Engineer: This site on a bacterial GDP-mannose pyrophosphatase mixes exposed hydrophobic side chains with charges and backbone polar groups. How can a small helical binder cover the greasy parts without stranding the polar ones?

The target is: MKWKFKTSKKDTDHPFLNLYVVEYEVTKDDGSIRPDFPYFVASRNQKDEELRINKQDFKRADAVLVGAYTIKDGQLFLLLERQFRPALNHDVISFPAGLCDKEDKDITTAALRELKEETGYIATDFEMIVPPSPTSEGLSDECNAVVICRLLSQGKDNKEEFEDISAKLYSVEEVKALLADENVIFSNSARLLVLYLLERFKNK

The starting 70-residue minibinder is: MKLSEEDYDKLAELASEALDKLDDYKKSGTSEARKKFKEAYAKAKEYIKTLDPQLAKILLRIFEFYFGNH

In silico complex, binder last:
Amino acid sequence: MKWKFKTSKKDTDHPFLNLYVVEYEVTKDDGSIRPDFPYFVASRNQKDEELRINKQDFKRADAVLVGAYTIKDGQLFLLLERQFRPALNHDVISFPAGLCDKEDKDITTAALRELKEETGYIATDFEMIVPPSPTSEGLSDECNAVVICRLLSQGKDNKEEFEDISAKLYSVEEVKALLADENVIFSNSARLLVLYLLERFKNK
Amino acid sequence: MKLSEEDYDKLAELASEALDKLDDYKKSGTSEARKKFKEAYAKAKEYIKTLDPQLAKILLRIFEFYFGNH
Repeated sequence: MKWKFKTSKKDTDHPFLNLYVVEYEVTKDDGSIRPDFPYFVASRNQKDEELRINKQDFKRADAVLVGAYTIKDGQLFLLLERQFRPALNHDVISFPAGLCDKEDKDITTAALRELKEETGYIATDFEMIVPPSPTSEGLSDECNAVVICRLLSQGKDNKEEFEDISAKLYSVEEVKALLADENVIFSNSARLLVLYLLERFKNK
Repeated sequence: MKLSEEDYDKLAELASEALDKLDDYKKSGTSEARKKFKEAYAKAKEYIKTLDPQLAKILLRIFEFYFGNH
């Protein structure tokens, strides 16, 4: 099969998240052509021209996930958050995360800002381990990045008014217990990031 | 681009002091509290400047983000 992008059209008009209908010309292996094949895309982008289909801007992250850790007396701790997710009607365990601001100079700046706003931590040793990459490419044009960093010190917590987030440091043993608990839901990216950090720092 | 454990410990101490003084200033609003905060922040900056130049550049940017607008 061969896919040729034709057009996109915004199908809803909501703040923050909309459905777009896109159309492709599809040439099948036998040479037959479907001239107007519809596909449905969720996007945070507010205008058709901003869609990743149109801009092909795969170096831009919509959000950053911040794998924040600390090492105390040779022992690894991970900063994890429990947050209620309306889309799932359930609490989800993840790392600090948030949307990149257009005014952020780079992904590290976005990570610093989100970490400060959600947890009050200042951190160092920043490393981007996943560049902006699709998160749910069958459903959306969203791309996120993953950064890790070492916590340095914590100021006053500065939670946003409508976020129900509780962040705390978990030891390796506590994290392993969370992973084994069938009633605990991790986000996909957070579960993978936990596994990465446990392997990365298993011998310190 | 990684801090030694010795440098990390010292920097963590300096960051904690700057954060404490900043919190004091935010609560009181006095010129004396602001001065103590600026002194703690300057102390952290001077320490960062003694580190490897590439690492110092990154750390000064991080600290300016946290402390630079007060």

Analyst: Every structure and binding outcome here is a prediction from a modelled interface, not a measurement. The binder's first helix lies along target residues R150 to K156, and its third covers target L112 and I122. Substitutions always name binder residues, and each mutant is compared with the current lead, initially the starting design.

Engineer: What does K2H do? Binder K2, in the opening loop, sits near the like charge of target R200.

Analyst: Predicted affinity holds steady. Histidine sheds that pairing and rests on target D125, so the repulsion probably costs little.

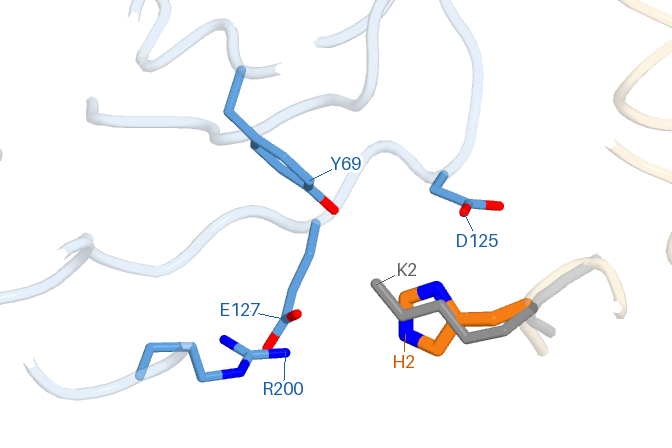
K2H near target D125 and R200, with the old side chain gray, the new one orange and target residues blue. These views use one predicted model apiece and draw its polar contacts as dashes; the discussion ignores those that don't recur across predictions.

Engineer: And L19F? This first-helix leucine lies across target S153, Q154 and G155.

Analyst: The modelled interface is about as good as before. The ring keeps those neighbours and reaches target I122, apparently fitting without adding much.

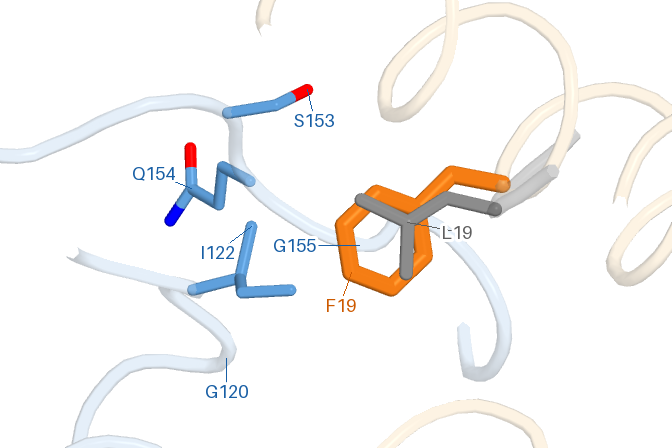
L19F beside target I122 and S153 to G155.

Engineer: Suppose L19F comes with A44V, at a second-helix position without lasting target contact.

Analyst: Predicted affinity falls sharply. F19 also reaches target K116, while V44 stays off the target. Since L19F alone is tolerated, I suspect the branched valine, alone or in combination, disturbs the helical bundle.

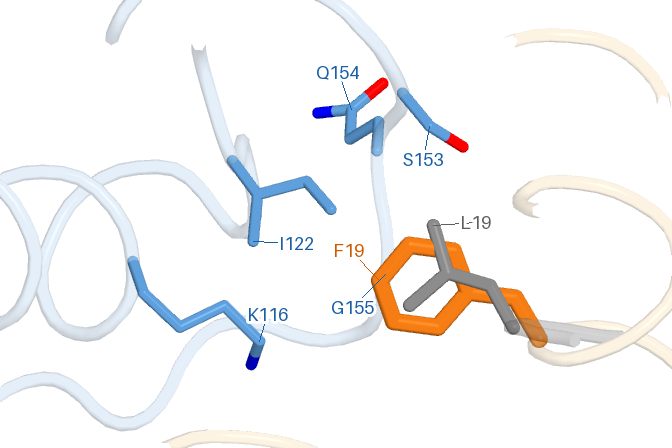
L19F beside target K116, I122 and S153 to G155.

Engineer: What about L19V with F63W? Binder F63, in the third helix, rests against target I122 and L152.

Analyst: That mutant is less likely to bind, by the model. V19 only grazes the target, and W63 loses its hold. Either the shorter branch or the bulkier ring could be responsible.

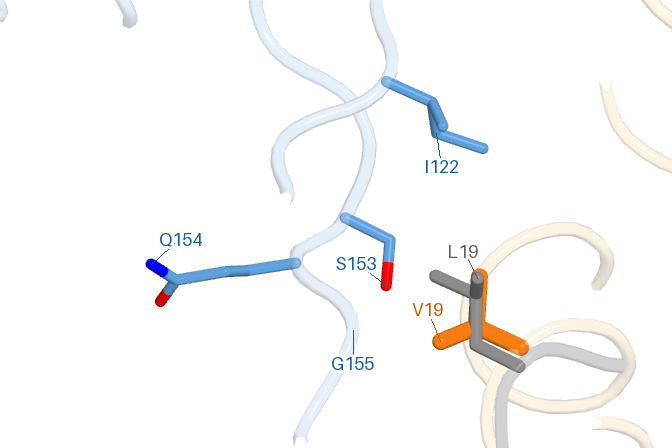
L19V near target I122 and S153 to G155.

Engineer: Take L19G with K27V. Binder K27 is near another positive charge, target K156.

Analyst: The modelled interface deteriorates severely. Neither new residue engages the target, and binder S16 loses its hydrogen bond to target S153. Glycine plausibly removes packing and loosens the helix, though valine may contribute.

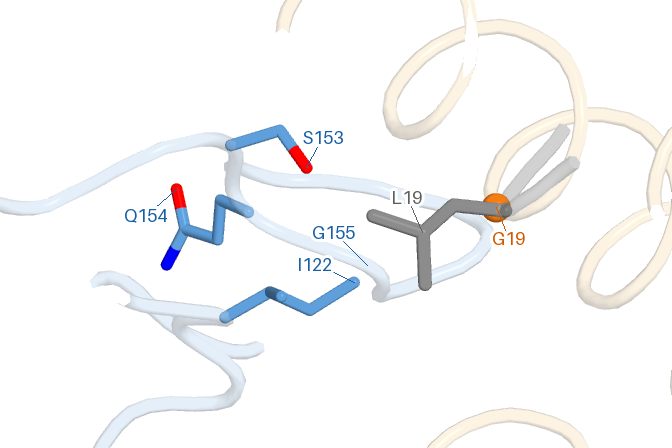
L19G near target I122 and S153 to G155.

Engineer: How does E46A fare? That second-helix glutamate has no regular partner on the target.

Analyst: Predicted affinity is essentially unchanged. Alanine also stays clear, and suits a helix.

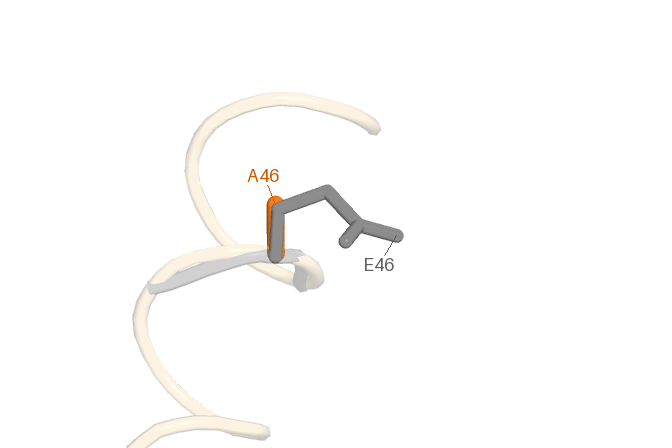
E46A, with no target residue close enough to draw.

Engineer: Consider E6K with F65Y. Binder E6 is off the interface, while F65 leans on target T109, L112 and R113.

Analyst: The pair is about as likely to bind, by the model. K6 finds no partner, and Y65 keeps L112 and R113 but leaves T109. The lead stays.

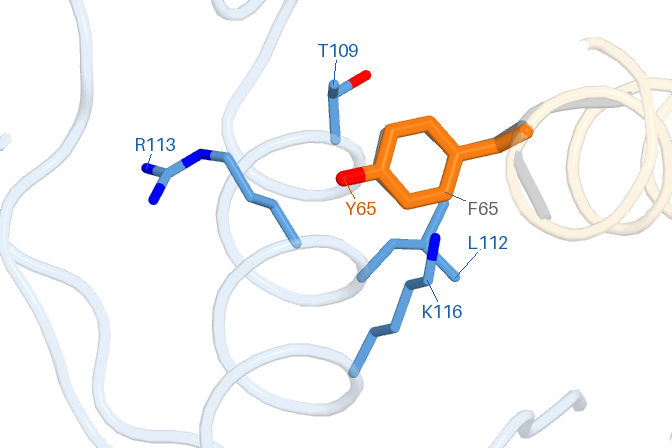
F65Y beside target T109, L112, R113 and K116.

Engineer: And M1E with L59A? Binder M1 brushes target D125, and L59, in the third helix, brushes target T124.

Analyst: The modelled interface comes out level. Both light contacts vanish as binder I62 picks up T124, suggesting that neither carries much weight.

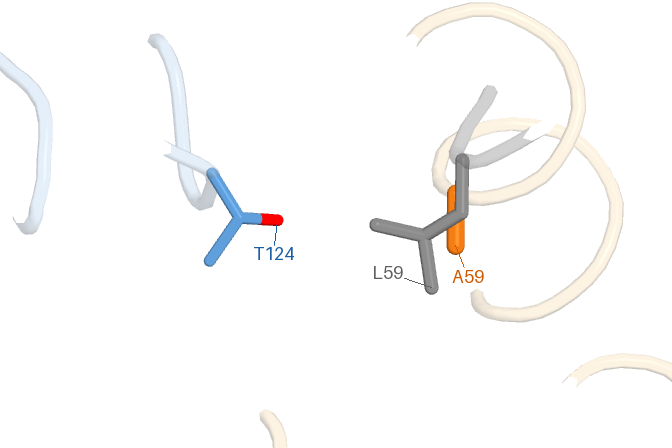
L59A near target T124.

Engineer: F63Y adds a hydroxyl to the ring touching target I122 and L152. What follows?

Analyst: Predicted affinity falls. Y63 keeps I122, but both it and binder L11 lose L152. A polar tip probably fits poorly in this hydrophobic cluster.

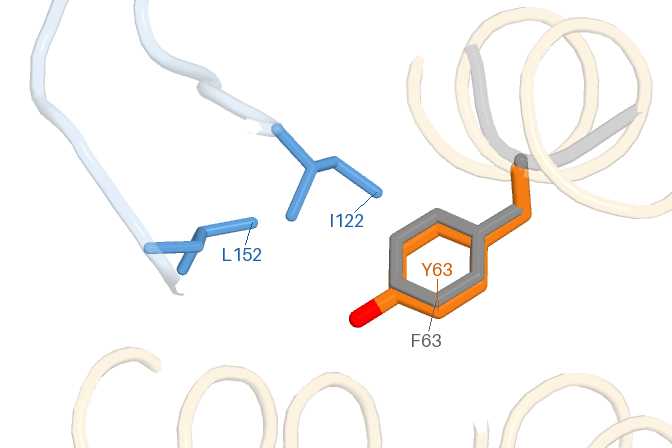
F63Y near target I122 and L152.

Engineer: Y8F removes a hydroxyl. Binder Y8 lies against target R150 and L152 and hydrogen-bonds to the backbone of target L151.

Analyst: There is no real shift in predicted affinity. F8 loses the bond, retains the packing and adds target T124, so the ring seems to matter more than its hydroxyl.

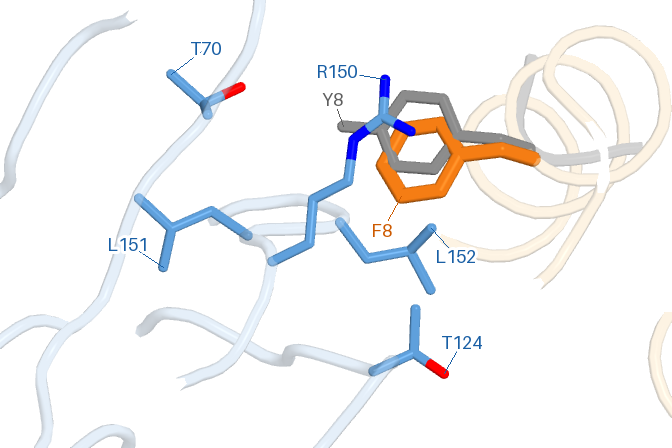
Y8F among target T124, R150, L151 and L152.

Engineer: What of A18I, at a first-helix position that doesn't engage the target?

Analyst: The modelled interface neither improves nor deteriorates. I18 stays off the target. Binder I62 and F63 lose target I122 while L19 gains it, perhaps in compensation.

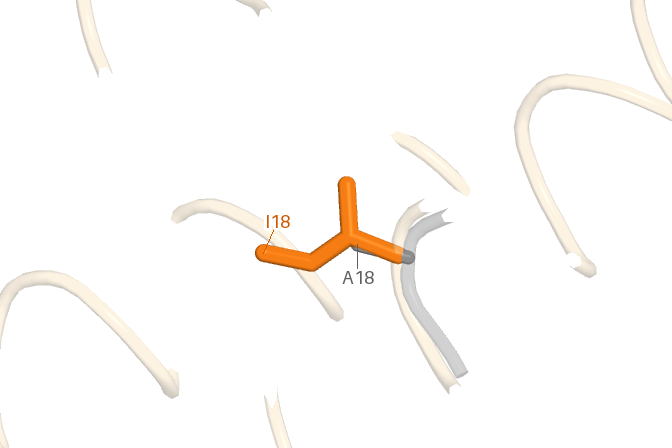
A18I, with no target residue close enough to draw.

Engineer: And A12L, where the binder's alanine meets target L152?

Analyst: By the model, it is less likely to bind. Leucine still touches L152, and binder F65 leaves target T109. The contacts don't explain the decline well, but extra bulk may crowd a close fit.

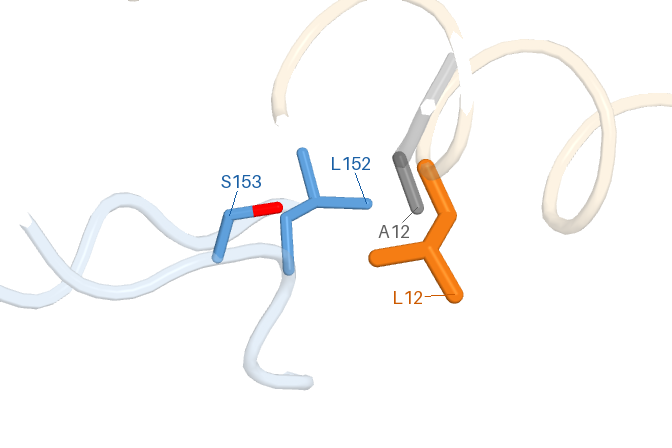
A12L beside target L152 and S153.

Engineer: E5M replaces a first-helix glutamate that forms a salt bridge with target R150.

Analyst: The modelled interface deteriorates. Methionine only skims R150, and losing the charge pairing is the likely cost.

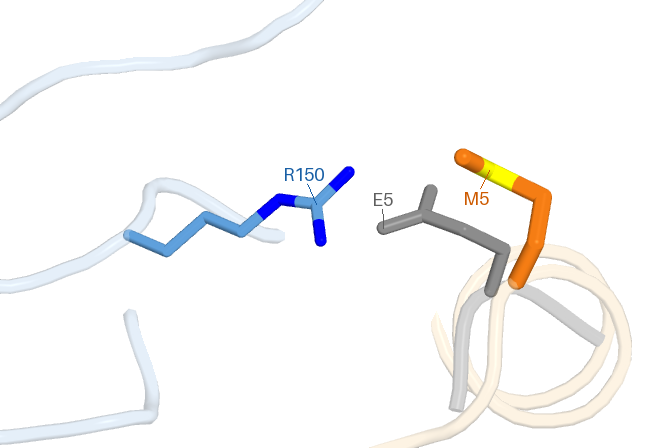
E5M near target R150.

Engineer: How about F65Q with N69S? The F65 ring covers target T109, L112 and R113, and binder N69 sits in the tail, off the interface.

Analyst: Predicted affinity rises, and this mutant becomes the current lead. Q65 still touches T109 and L112 and hydrogen-bonds to the T109 backbone, while binder Y66 gains a bond to target K116. An amide may suit this partly polar edge. S69 has no partner, but its share can't be separated.

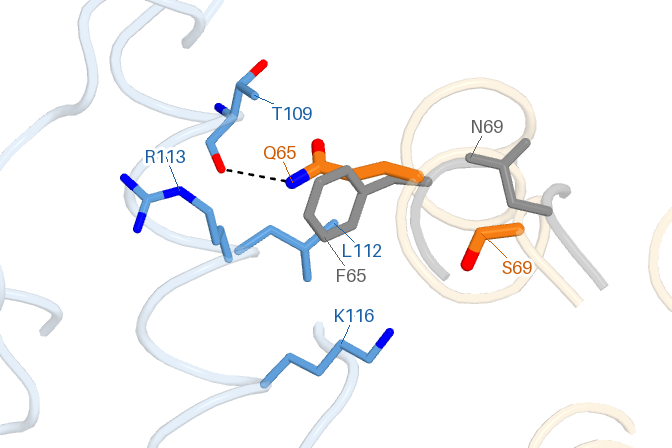
F65Q, from the F65Q and N69S mutant, beside target T109, L112, R113 and K116.

Engineer: On that lead, what does S16T do? The serine hydrogen-bonds to target S153.

Analyst: It leaves predicted affinity where it was. Threonine makes the same bond, and its methyl appears to be tolerated.

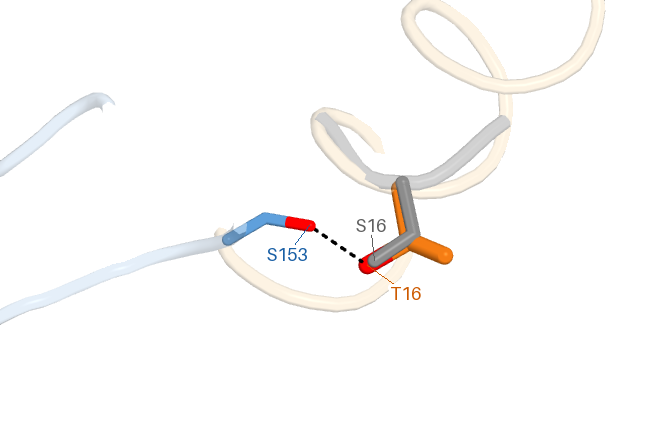
S16T beside target S153.

Engineer: And K2H in this background, where the lysine touches target D125 while still near R200?

Analyst: Again the modelled interface is comparable. Histidine keeps D125, and relieving the repulsion brings no evident benefit.

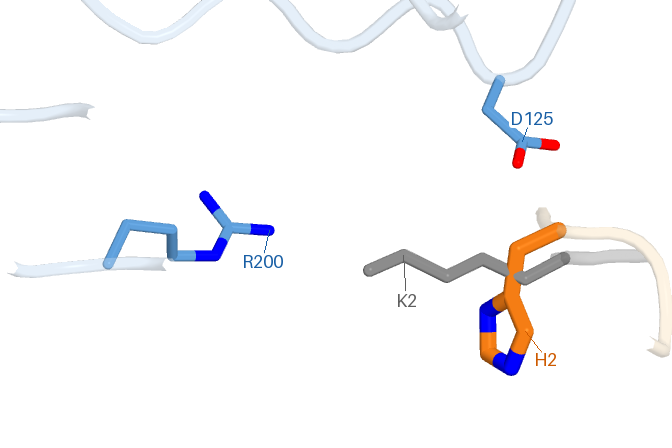
K2H near target D125 and R200.

Engineer: Consider L3H with Y8W. Binder L3 rests on target T124, and Y8 contacts target T124, R150, L152 and the L151 backbone.

Analyst: This mutant is far less likely to bind, by the model. H3 hydrogen-bonds to target D125, and W8 lies against R150 through L152, but both leave T124 and the L151 bond disappears. Since Y8F tolerates losing that bond, disturbed packing is the likelier cause, from either substitution or both.

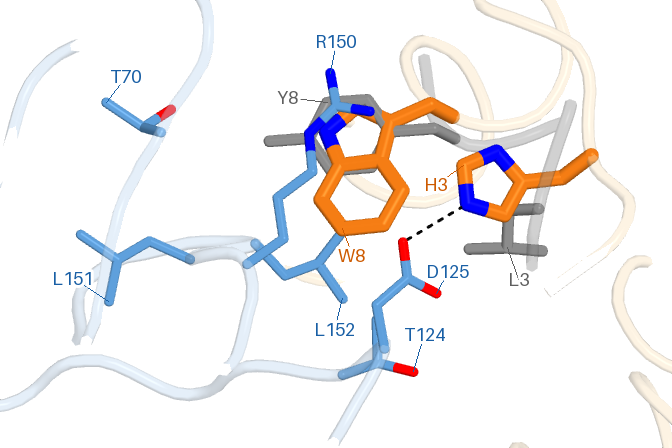
Y8W and L3H near target T124, D125 and R150 to L152.

Engineer: What happens with L59N, at the leucine that lightly touches target T124?

Analyst: The modelled interface improves, making this the current lead. N59 hydrogen-bonds to T124, binder L3 engages target D125, and binder D20 forms a salt bridge with target K156. The earlier mutant containing L59A was level, so the gain probably comes from giving threonine a polar partner more than from removing leucine.

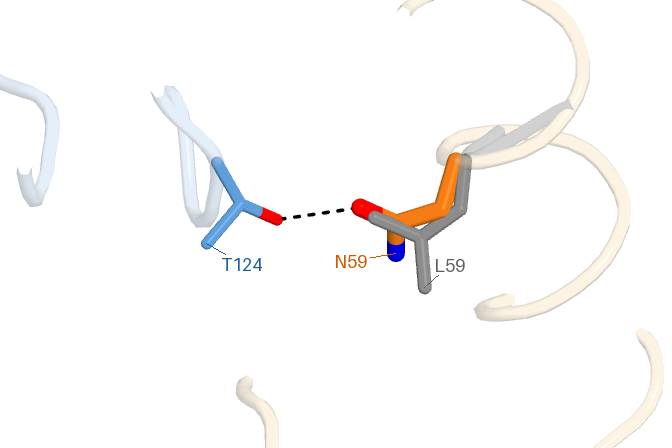
L59N beside target T124.

Engineer: Which design comes out best overall?

Analyst: The one carrying L59N, F65Q and N69S. Its predicted affinity is far above the starting design's, and its interface is modelled with confidence.

Its sequence is: MKLSEEDYDKLAELASEALDKLDDYKKSGTSEARKKFKEAYAKAKEYIKTLDPQLAKINLRIFEQYFGSH

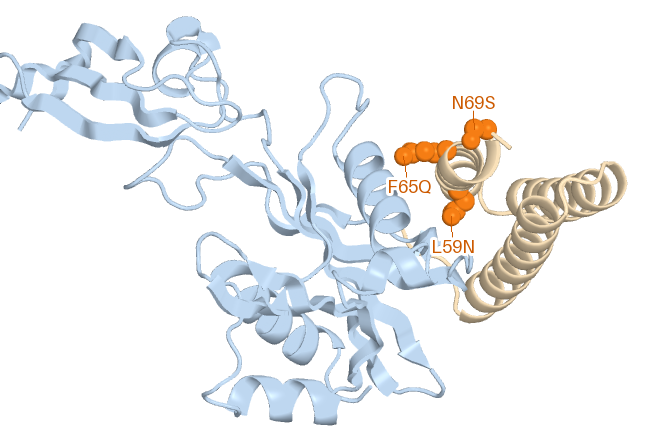
The final complex, with the target pale blue, the binder pale orange and side chains that differ from the start as orange spheres.

Engineer: So what does this target want from a binder?

Analyst: The predictions favor a closely fitted hydrophobic centre. Target L152 takes binder L11, a small A12, F63 and the ring of tyrosine or phenylalanine at position 8. Target I122 takes binder I62, F63, Y66 and F67. At binder position 19, leucine or phenylalanine covers target S153 to G155.

Around that centre, they favor matched polar groups: binder E5 against target R150, a small hydroxyl at position 16 for target S153, asparagine at 59 for target T124 and, with S69 alongside, glutamine at 65 for the target's T109 backbone.

They argue against bulk at binder position 12, tyrosine at 63 and losing the charge at 5. Shrinking position 19, tryptophan at 8 or 63, histidine at 3 and valine at 27 or 44 also look risky, though that evidence comes only from paired substitutions.